Side-chain replacements in an antibody Fv modelled against a betaproteobacterial RND transporter

The target was an RND transporter from Betaproteobacteria, possibly a single domain of it: MKKSPMTALLLAAATTLAGAQPLIDGEVRKVDAAQNKITLKHGEIAHLDMPPMSMVFQVKDPALLAKVKAGDKVRFSVDRIDGVYTVTAIELAK

The starting binder was an antibody Fv: VH: EVQLVQSGAEVKKPGASVKVSCKASGYPVTVGMIHWVRQAPGQGLEWIGGILPRSGRTFYRRKFQGRVTMTADTSTSTVYMELSSLRSEDTAVYYCARLGLYDYEIKMYWGQGTLVTVSS VL: DVQVTQSPSSLSASVGDRVTITCRSSQSVQGGWGEFTPSWYLHKPGKAPQLLIYEYSKKESGVPDRFSGSGSGTDFTLTISSLQPEDFATYYCQQLNAYRLTFGQGTKVEIK

Modelled complex:
């Protein structure tokens, strides 16, 4: 009896993980730890209908600001939380 | 490698409409923003509006609100600007331009322009 | 709306002269929605606008070294250190603010 990994592979290929949001490319322009804000020059944020721009964001977790400084190239995630555009994750770009 | 190729020159009568096309290549048309800018003879550059092609969301300069419609056809990688109720002062070269992020820099790349002449 | 005021509106100069063009924005580039990213364009009739300078002072690839930009806040300057015959054109400063573009009125540079 021949096992067909093709059938299992096709079923696995049709199953996608419900994903974390795509990370957005950007560059840190300014960090404002006192107000828990970050200014990012960023690429398009498609799920928010934002074109490439520089914008001030709130930060969800103040600890995220400790990881970055002005001039850093980053990848970040952002969402609208209680009507405010809020960075939810950020990491240095490799 | 980014290219924006616009439709050819048009001659229109007052009261007509014109629809200018802007075909994108070298990048996904669903990424970035397309702006429309015009220059009438003897005048400066004037922003008309812009479109986010993925969502179809538009932003119009107030002066053009009610007369301009911008649309995108992502299947053909083409955006359109339609200007209605044409007047002689709408005679201009019309440019499309892409706003994108290129190596962490925000820049615009321009189409070649389309001359629209409005005359009786 | 944001306004960008450019001066002078025109000038005449000889080959080799230093030329300075200034812009002032009605809005600061700091602390607002869609931070202002001032740029300078060269425009000749029948051609698309050519980017010279972006983000105040960053020179676009392939732009000759005689072109430089400076400024901060609402004030920006384009300098051509030694004017060449091919620099006859109209120059525009531009501000991007959120989803909107604003251009200065233009400076026509004429070569004697």
């Amino acid at each position: 009896m021949k096992k067909s990994p093709m059938t299992a592979l096709l079923l696995a290929a049709a199953t996608t993980l419900a994903g974390a949001q795509p990370l957005i490319d950007g560059e840190v322009r300014k960090v404002d730890a006192a107000q828990n804000k970050i200014t990012l020059k960023h690429g398009e944020i498609a799920h928010l209908d934002m074109p490439p721009m520089s914008m001030v964001f709130q930060v969800k977790d103040p600890a995220l600001l400790a990881k970055v400084k002005a001039g850093d190239k980053v990848r970040f995630s952002v969402d609208r939380i209680d009507g405010v555009y809020t960075v939810t994750a950020i990491e240095l770009a490799k | 490698e980014v290219q924006l190729v616009q439709s050819g020159a048009e001659v229109k009568k007052p009261g007509a409409s014109v629809k200018v096309s802007c075909k994108a290549s070298g990048y996904p048309v669903t990424v970035g923003m397309i702006h429309w800018v015009r220059q009438a003879p003897g005048q400066g550059l004037e922003w008309i509006g812009g479109i986010l092609p993925r969502s179809g969301r538009t932003f119009y300069r107030r002066k053009f609100q009610g007369r301009v419609t911008m649309t995108a056809d992502t299947s053909t990688s083409t955006v359109y600007m339609e200007l209605s109720s044409l007047r002689s002062e709408d005679t201009a070269v019309y440019y499309c331009a892409r706003l994108g992020l290129y190596d962490y820099e925000i820049k615009m790349y321009w189409g070649q322009g389309t001359l629209v002449t409005v005359s009786s | 709306d944001v306004q960008v005021t450019q001066s002078p509106s025109s000038l005449s100069a000889s080959v080799g002269d230093r030329v300075t063009i200034t812009c002032r924005s009605s809005q600061s580039v700091q602390g607002g929605w869609g931070e202002f990213t001032p740029s300078w364009y060269l425009h000749k009739p029948g051609k698309a606008p050519q980017l010279l300078i972006y983000e105040y002072s960053k020179k676009e690839s392939g732009v000759p070294d005689r072109f430089s930009g400076s400024g901060s806040g609402t004030d920006f300057t384009l300098t051509i250190s030694s004017l060449q015959p091919e620099d006859f054109a109209t120059y525009y400063c531009q501000q991007l603010n959120a989803y909107r573009l604003t251009f200065g009125q233009g400076t026509k540079v004429e070569i004697k």

The site lay mostly on strands and loops, centred on the target's stretch from Lys41 to Met55. It offered charges at Lys41, Glu44 and Asp49 and a nonpolar patch at Pro51, Pro52 and Met53, with Asp25, Gly26, Arg29 and Lys73 nearby. Below, binder residues carry HC or LC for the heavy or light chain, unprefixed residues are the target's, and numbering is sequential along each chain. All structures were computed, and every statement about binding is a prediction from a modelled interface, with nothing measured. Each design was compared with its parent, the best design up to that point.

The first design had phenylalanine in place of HC Met33, a CDR-H1 residue that rested against Pro51. The predicted interaction with the target suffered badly. No reliable pose emerged, but a rigid ring may not have fitted where flexible methionine could mould itself to the proline.

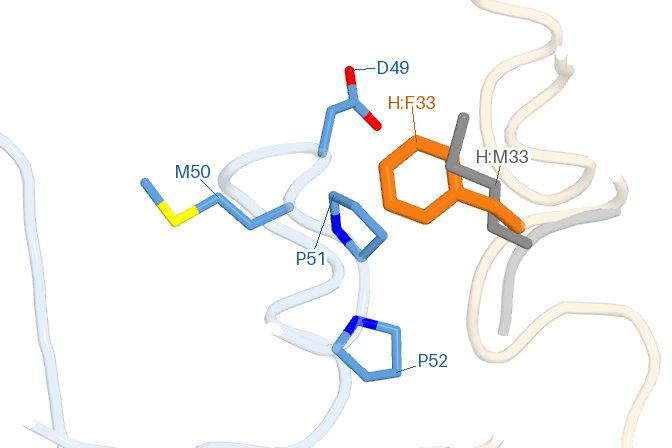
Phenylalanine in place of HC Met33, overlaid on the parent's pose near Asp49 to Pro52, with the old side chain gray, the new one orange and target residues blue. Throughout, dashed lines are the polar contacts of just the one model drawn; the text counts only contacts that most of the models share.

Next came threonine in place of HC Tyr104 in CDR-H3, whose ring lay against Asp25, Gly26 and Lys73. Computed affinity fell far below the parent's, and the binder could not be placed with confidence. Glycine leaves a strand's backbone open to a flat ring, and threonine was probably too short to cover that surface.

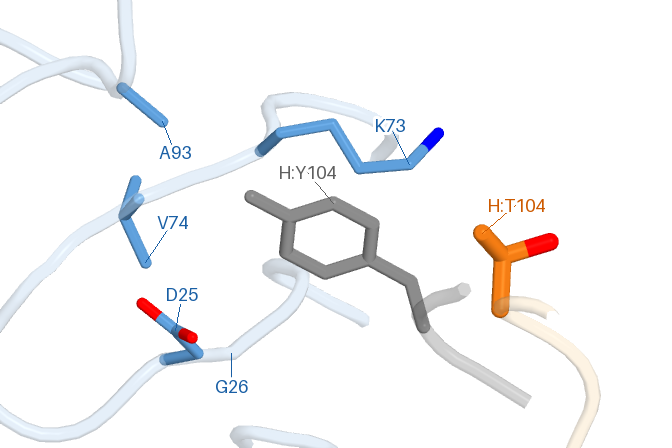
Threonine in place of HC Tyr104, overlaid on the parent's pose beside Asp25, Gly26 and Lys73.

In CDR-L1, aspartate was tried in place of LC Trp33, which leaned on Met55 and Tyr85. This binder was predicted to stick far better, and it became the parent. The aspartate only grazed Met53, but HC Val31 now met Glu44 and LC Ala98 met Met53, while HC Leu52 left Asp49. Since the new residue did so little itself, removing the bulky indole may have let the other loops seat better.

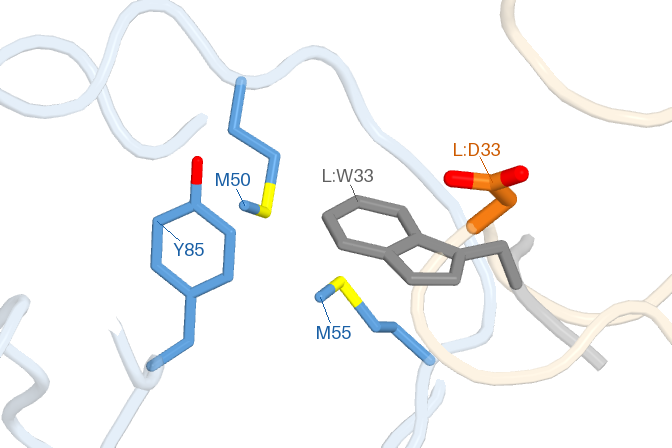
Aspartate in place of LC Trp33, with Met50, Met55 and Tyr85.

On that background, histidine went in place of HC Arg54 in CDR-H2, which in this parent formed a salt bridge with Glu44 and lay against Ala46. The modelled interaction suffered greatly, leaving no dependable pose. Histidine is shorter and mostly neutral, so it presumably could not sustain the pairing with this acidic part of the site.

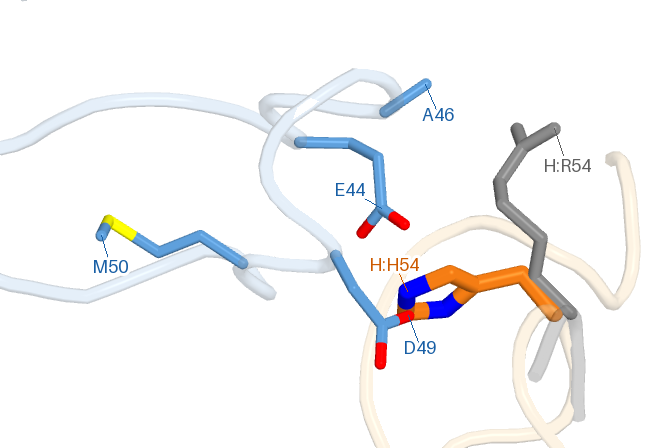
Histidine in place of HC Arg54, overlaid on the parent's pose near Glu44, Ala46 and Asp49.

Another design put histidine in place of HC Glu105, a CDR-H3 residue that paired with Lys41 but also sat near the like charge of Glu27. Predicted affinity was about maintained, and the parent was kept. The histidine made only slight contact with Lys41. Losing an attraction and a repulsion together may have roughly cancelled out.

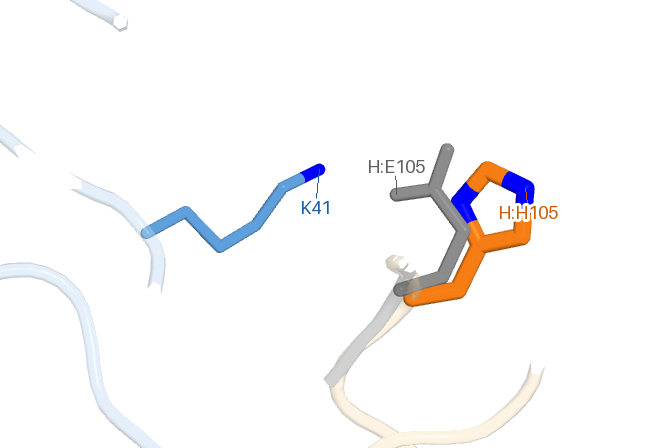
Histidine in place of HC Glu105, beside Lys41.

At the base of CDR-H3, glutamate went in place of HC Leu99, which only brushed Pro52. The binder was predicted to stick far worse than the parent. The glutamate lightly touched Pro51 and Pro52, and the bridge from HC Glu105 to Lys41 disappeared. As that bridge had just proved expendable, the likelier cost was putting a charge in nonpolar surroundings.

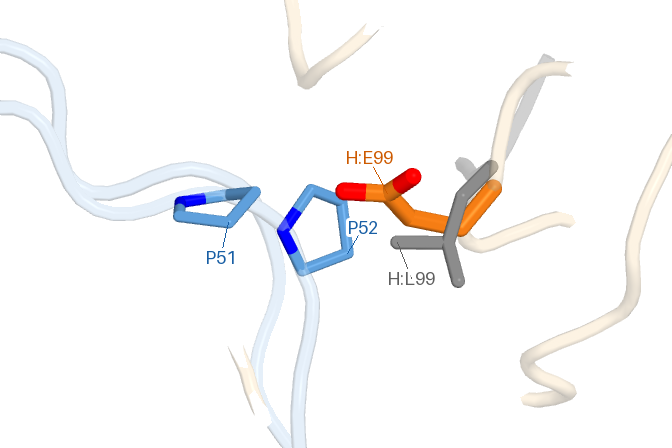
Glutamate in place of HC Leu99, with Pro51 and Pro52.

Valine was then tried in place of HC Arg54, the partner of Glu44 and Ala46. The computed interaction suffered severely. Valine found no lasting contact, and the pose shifted: HC Arg57 paired with Asp49, HC Leu101 met Asp25 and LC Tyr99 hydrogen-bonded to Glu44. Meanwhile HC Val31 left Glu44, HC Leu52 left Pro51 and HC Ser55 lost its hydrogen bond to Asp49. Taken with the histidine result, this suggested that arginine's reach and charge helped hold the binder in register.

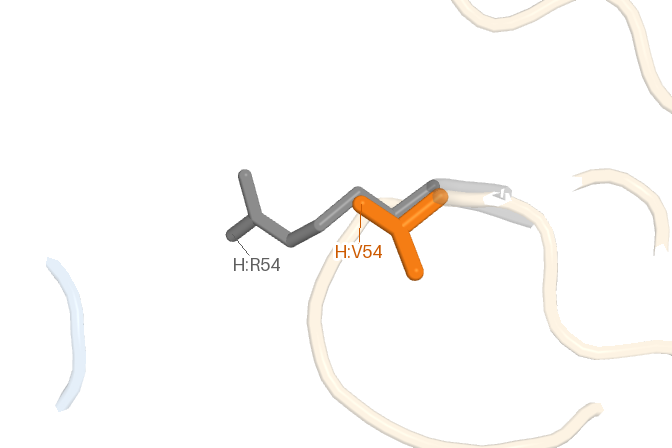
Valine in place of HC Arg54, with the parent overlaid on the new pose and no target residue near enough to draw.

Back in CDR-L1, leucine went in place of LC Gly34, which skimmed Met53, Ser54 and Met55. Predicted affinity dropped steeply against the parent, and no trustworthy pose was found. There may have been no room for a side chain so near the strand, or the loop may have needed backbone angles that favor glycine.

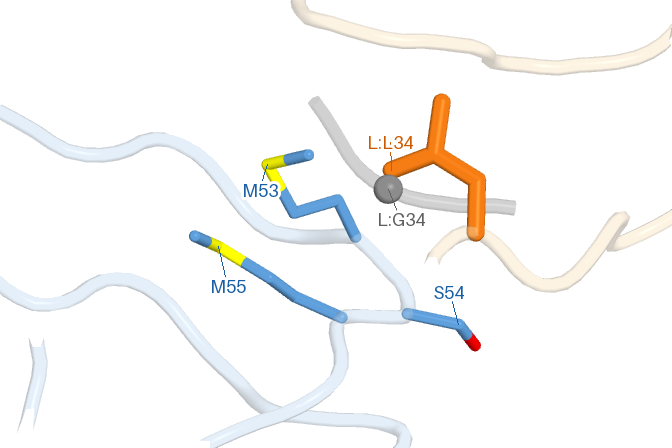
Leucine in place of LC Gly34, with Met53, Ser54 and Met55.

Threonine in place of HC Tyr104 came up again, now alongside LC Asp33. Here the tyrosine lay on Gly26 and Lys73 and made a backbone hydrogen bond to Lys41. The variant was predicted to stick far worse than the parent, and its placement was again uncertain. The light-chain change had apparently not made the ring dispensable.

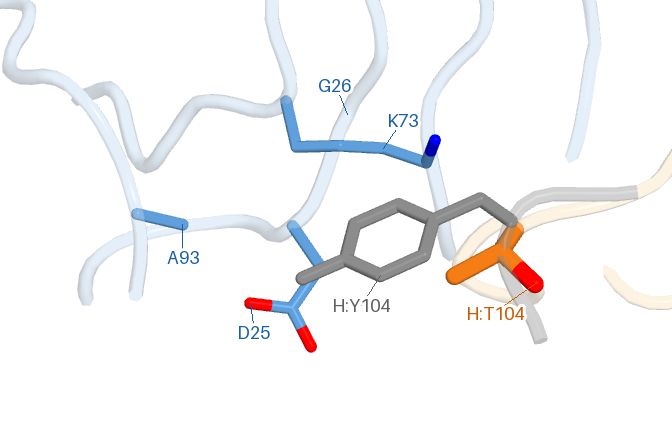
Threonine in place of HC Tyr104, overlaid on the parent's pose near Asp25, Gly26, Lys73 and Ala93.

Elsewhere in CDR-H3, phenylalanine went in place of HC Leu101, which sat against His42, Gly43 and Pro52. The predicted interaction benefited, and this design became the parent, retaining LC Asp33. The ring kept the leucine's contacts and also reached Asp25 and Lys41. It probably filled the available space more completely while keeping the position nonpolar.

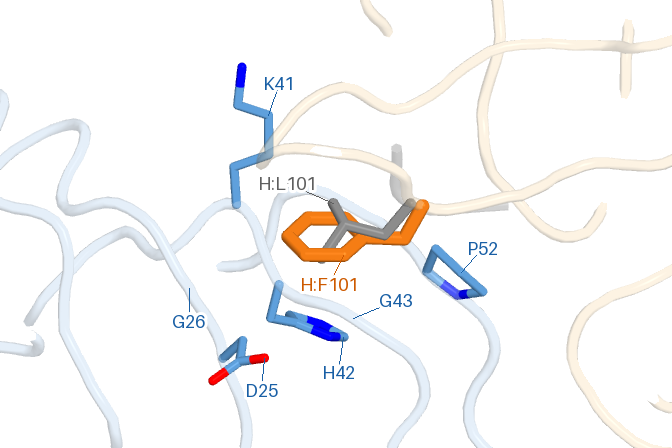
Phenylalanine in place of HC Leu101, among Asp25, Lys41, His42, Gly43 and Pro52.

The following design had arginine in place of HC Leu99, still in glancing contact with Pro52. Relative to the new parent, computed affinity decreased sharply, with no convincing pose. A positive charge had fared as poorly as a negative one, hinting that the leucine's nonpolar bulk supported the loop.

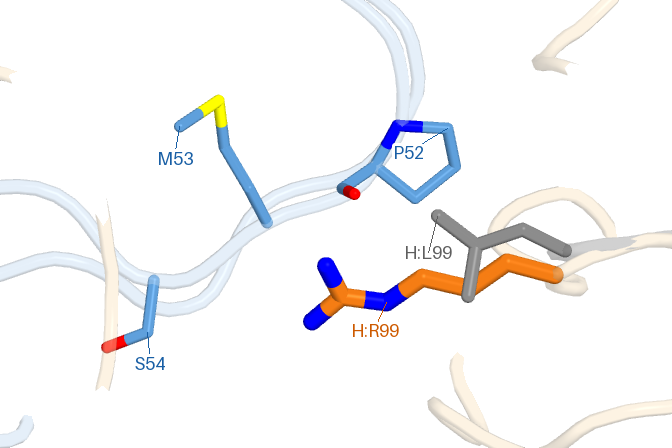
Arginine in place of HC Leu99, overlaid on the parent's pose near Pro52, Met53 and Ser54.

In CDR-H1, threonine went in place of HC Val31, which rested on Glu44. The binder was expected to stick about as well as the parent, and the replacement was not kept. Threonine touched Glu44 only faintly, while HC Tyr104 gained contact with Asp25. The two side chains have similar shapes, which may explain the indifference.

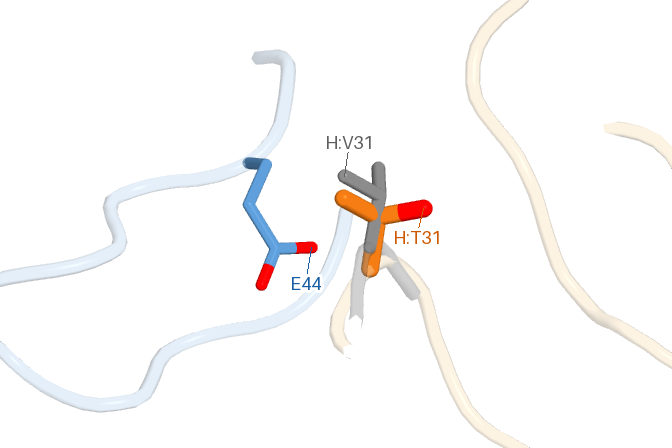
Threonine in place of HC Val31, beside Glu44.

Asparagine was tried in place of LC Val29, a CDR-L1 residue with no persistent target contact. The modelled interaction was essentially unaffected, so the parent stood. The asparagine also stayed clear of the target, and a new backbone hydrogen bond between LC Asp33 and Val56 brought no evident gain.

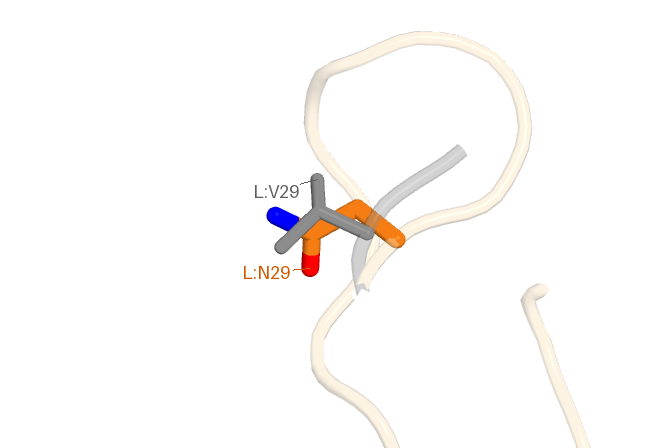
Asparagine in place of LC Val29, with no target residue near enough to draw.

Further along that loop, glutamate went in place of LC Thr37, which likewise had no regular partner on the target. Predicted affinity held about level, and the parent was retained. The glutamate formed a salt bridge with Arg29, but LC Glu35 lost a hydrogen bond to Ser54. One polar contact seemed to have been traded for another.

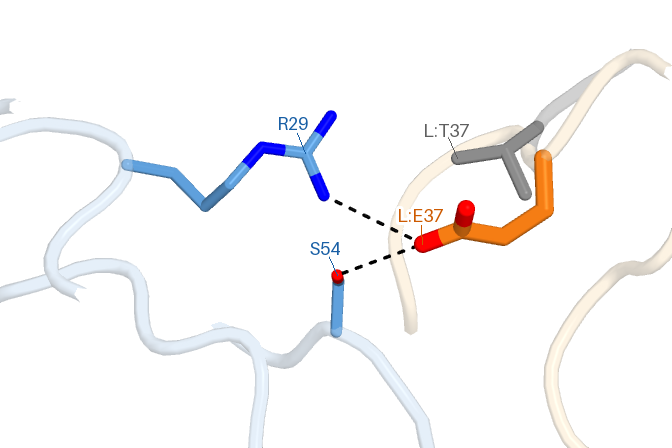
Glutamate in place of LC Thr37, with Arg29 and Ser54.

Then came aspartate in place of HC Ile106, the CDR-H3 residue nestled against Lys41, Pro52 and Met53. This binder was predicted to stick far worse than the parent and had no well-defined pose. Despite the nearby lysine, the position probably called for hydrocarbon against the proline and methionine, where a carboxylate would be costly to strip of water.

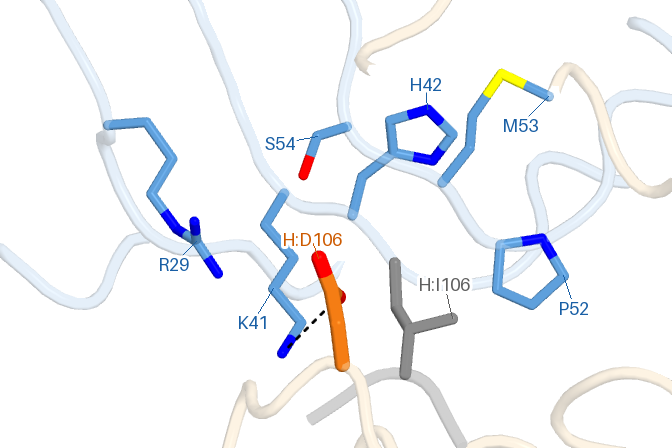
Aspartate in place of HC Ile106, near Arg29, Lys41, Pro52 and Met53.

Aspartate was also tried in place of HC Leu99, at the edge of Pro52. The predicted interaction suffered heavily, and the pose was unresolved. All three charged replacements here had done badly, more so than the leucine's slight target contact could explain. A structural role within the binder seemed plausible, though no other nonpolar residue was tested.

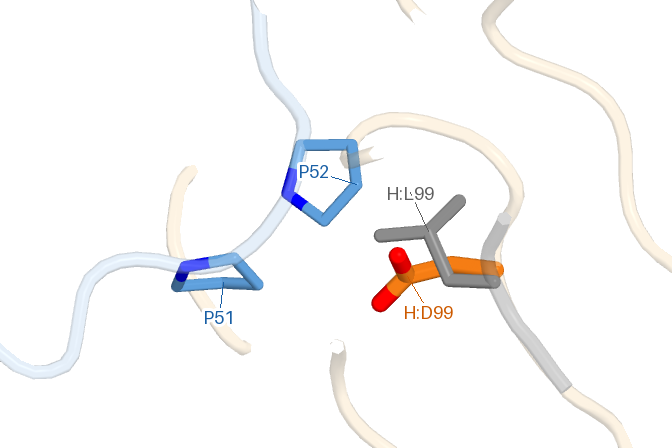
Aspartate in place of HC Leu99, overlaid on the parent's pose beside Pro51 and Pro52.

Lysine went in place of HC Val31, the neighbour of Glu44. Computed affinity was roughly maintained, and the parent stayed. Despite their opposite charges, the lysine merely brushed Glu44 and formed no salt bridge. As with threonine, the position seemed exposed enough to accept a polar side chain without profiting from it.

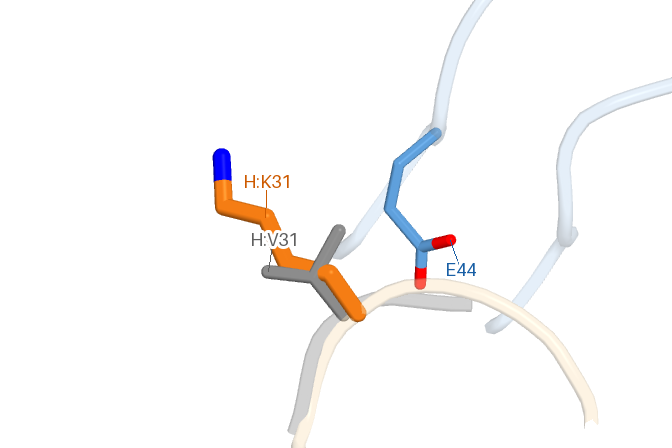
Lysine in place of HC Val31, beside Glu44.

The best design overall carried aspartate in place of LC Trp33 and phenylalanine in place of HC Leu101. Its interface was modelled with confidence, and it was predicted to bind far better than the starting Fv.

Its sequence was: VH: EVQLVQSGAEVKKPGASVKVSCKASGYPVTVGMIHWVRQAPGQGLEWIGGILPRSGRTFYRRKFQGRVTMTADTSTSTVYMELSSLRSEDTAVYYCARLGFYDYEIKMYWGQGTLVTVSS VL: DVQVTQSPSSLSASVGDRVTITCRSSQSVQGGDGEFTPSWYLHKPGKAPQLLIYEYSKKESGVPDRFSGSGSGTDFTLTISSLQPEDFATYYCQQLNAYRLTFGQGTKVEIK

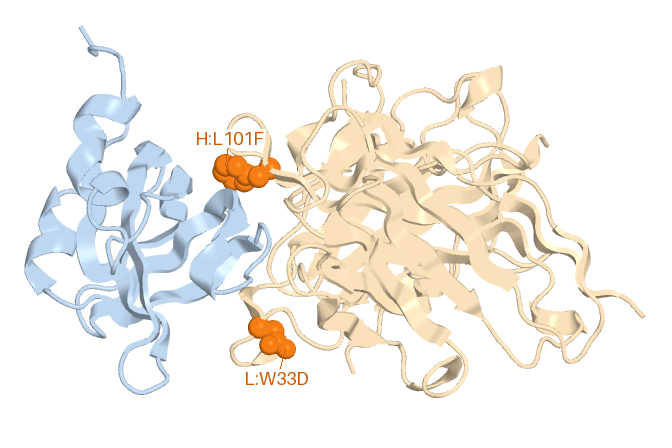
The whole final complex, with the target pale blue, the binder pale orange, and LC Asp33 and HC Phe101 as orange spheres.

For this target, the predictions favored a CDR-H3 rich in aromatic and nonpolar side chains: HC Phe101 spanning Asp25, Lys41 to Gly43 and Pro52, HC Tyr104 over Gly26 and Lys73, and HC Ile106 against Lys41, Pro52 and Met53, with HC Leu99 at the base. Around it they favored flexible HC Met33 on Pro51 and long, positive HC Arg54 by Glu44. In CDR-L1 they preferred small residues, LC Asp33 and LC Gly34. The final model also had HC Ser55 bonded to Asp49, LC Glu35 to Ser54 and LC Glu55 to Lys41, with LC Tyr99 on Pro51 and Met53, though none of these was varied.

The predictions argued against charge at HC 99, an acid at HC 106, shorter side chains at HC 54 or HC 104, a rigid ring at HC 33, and bulk at LC 33 or LC 34. The replacements tried at HC 31, HC 105, LC 29 and LC 37 made little difference, even when they added a salt bridge or hydrogen bond. The predicted gains came instead from trimming CDR-L1 and enlarging an existing nonpolar contact in CDR-H3.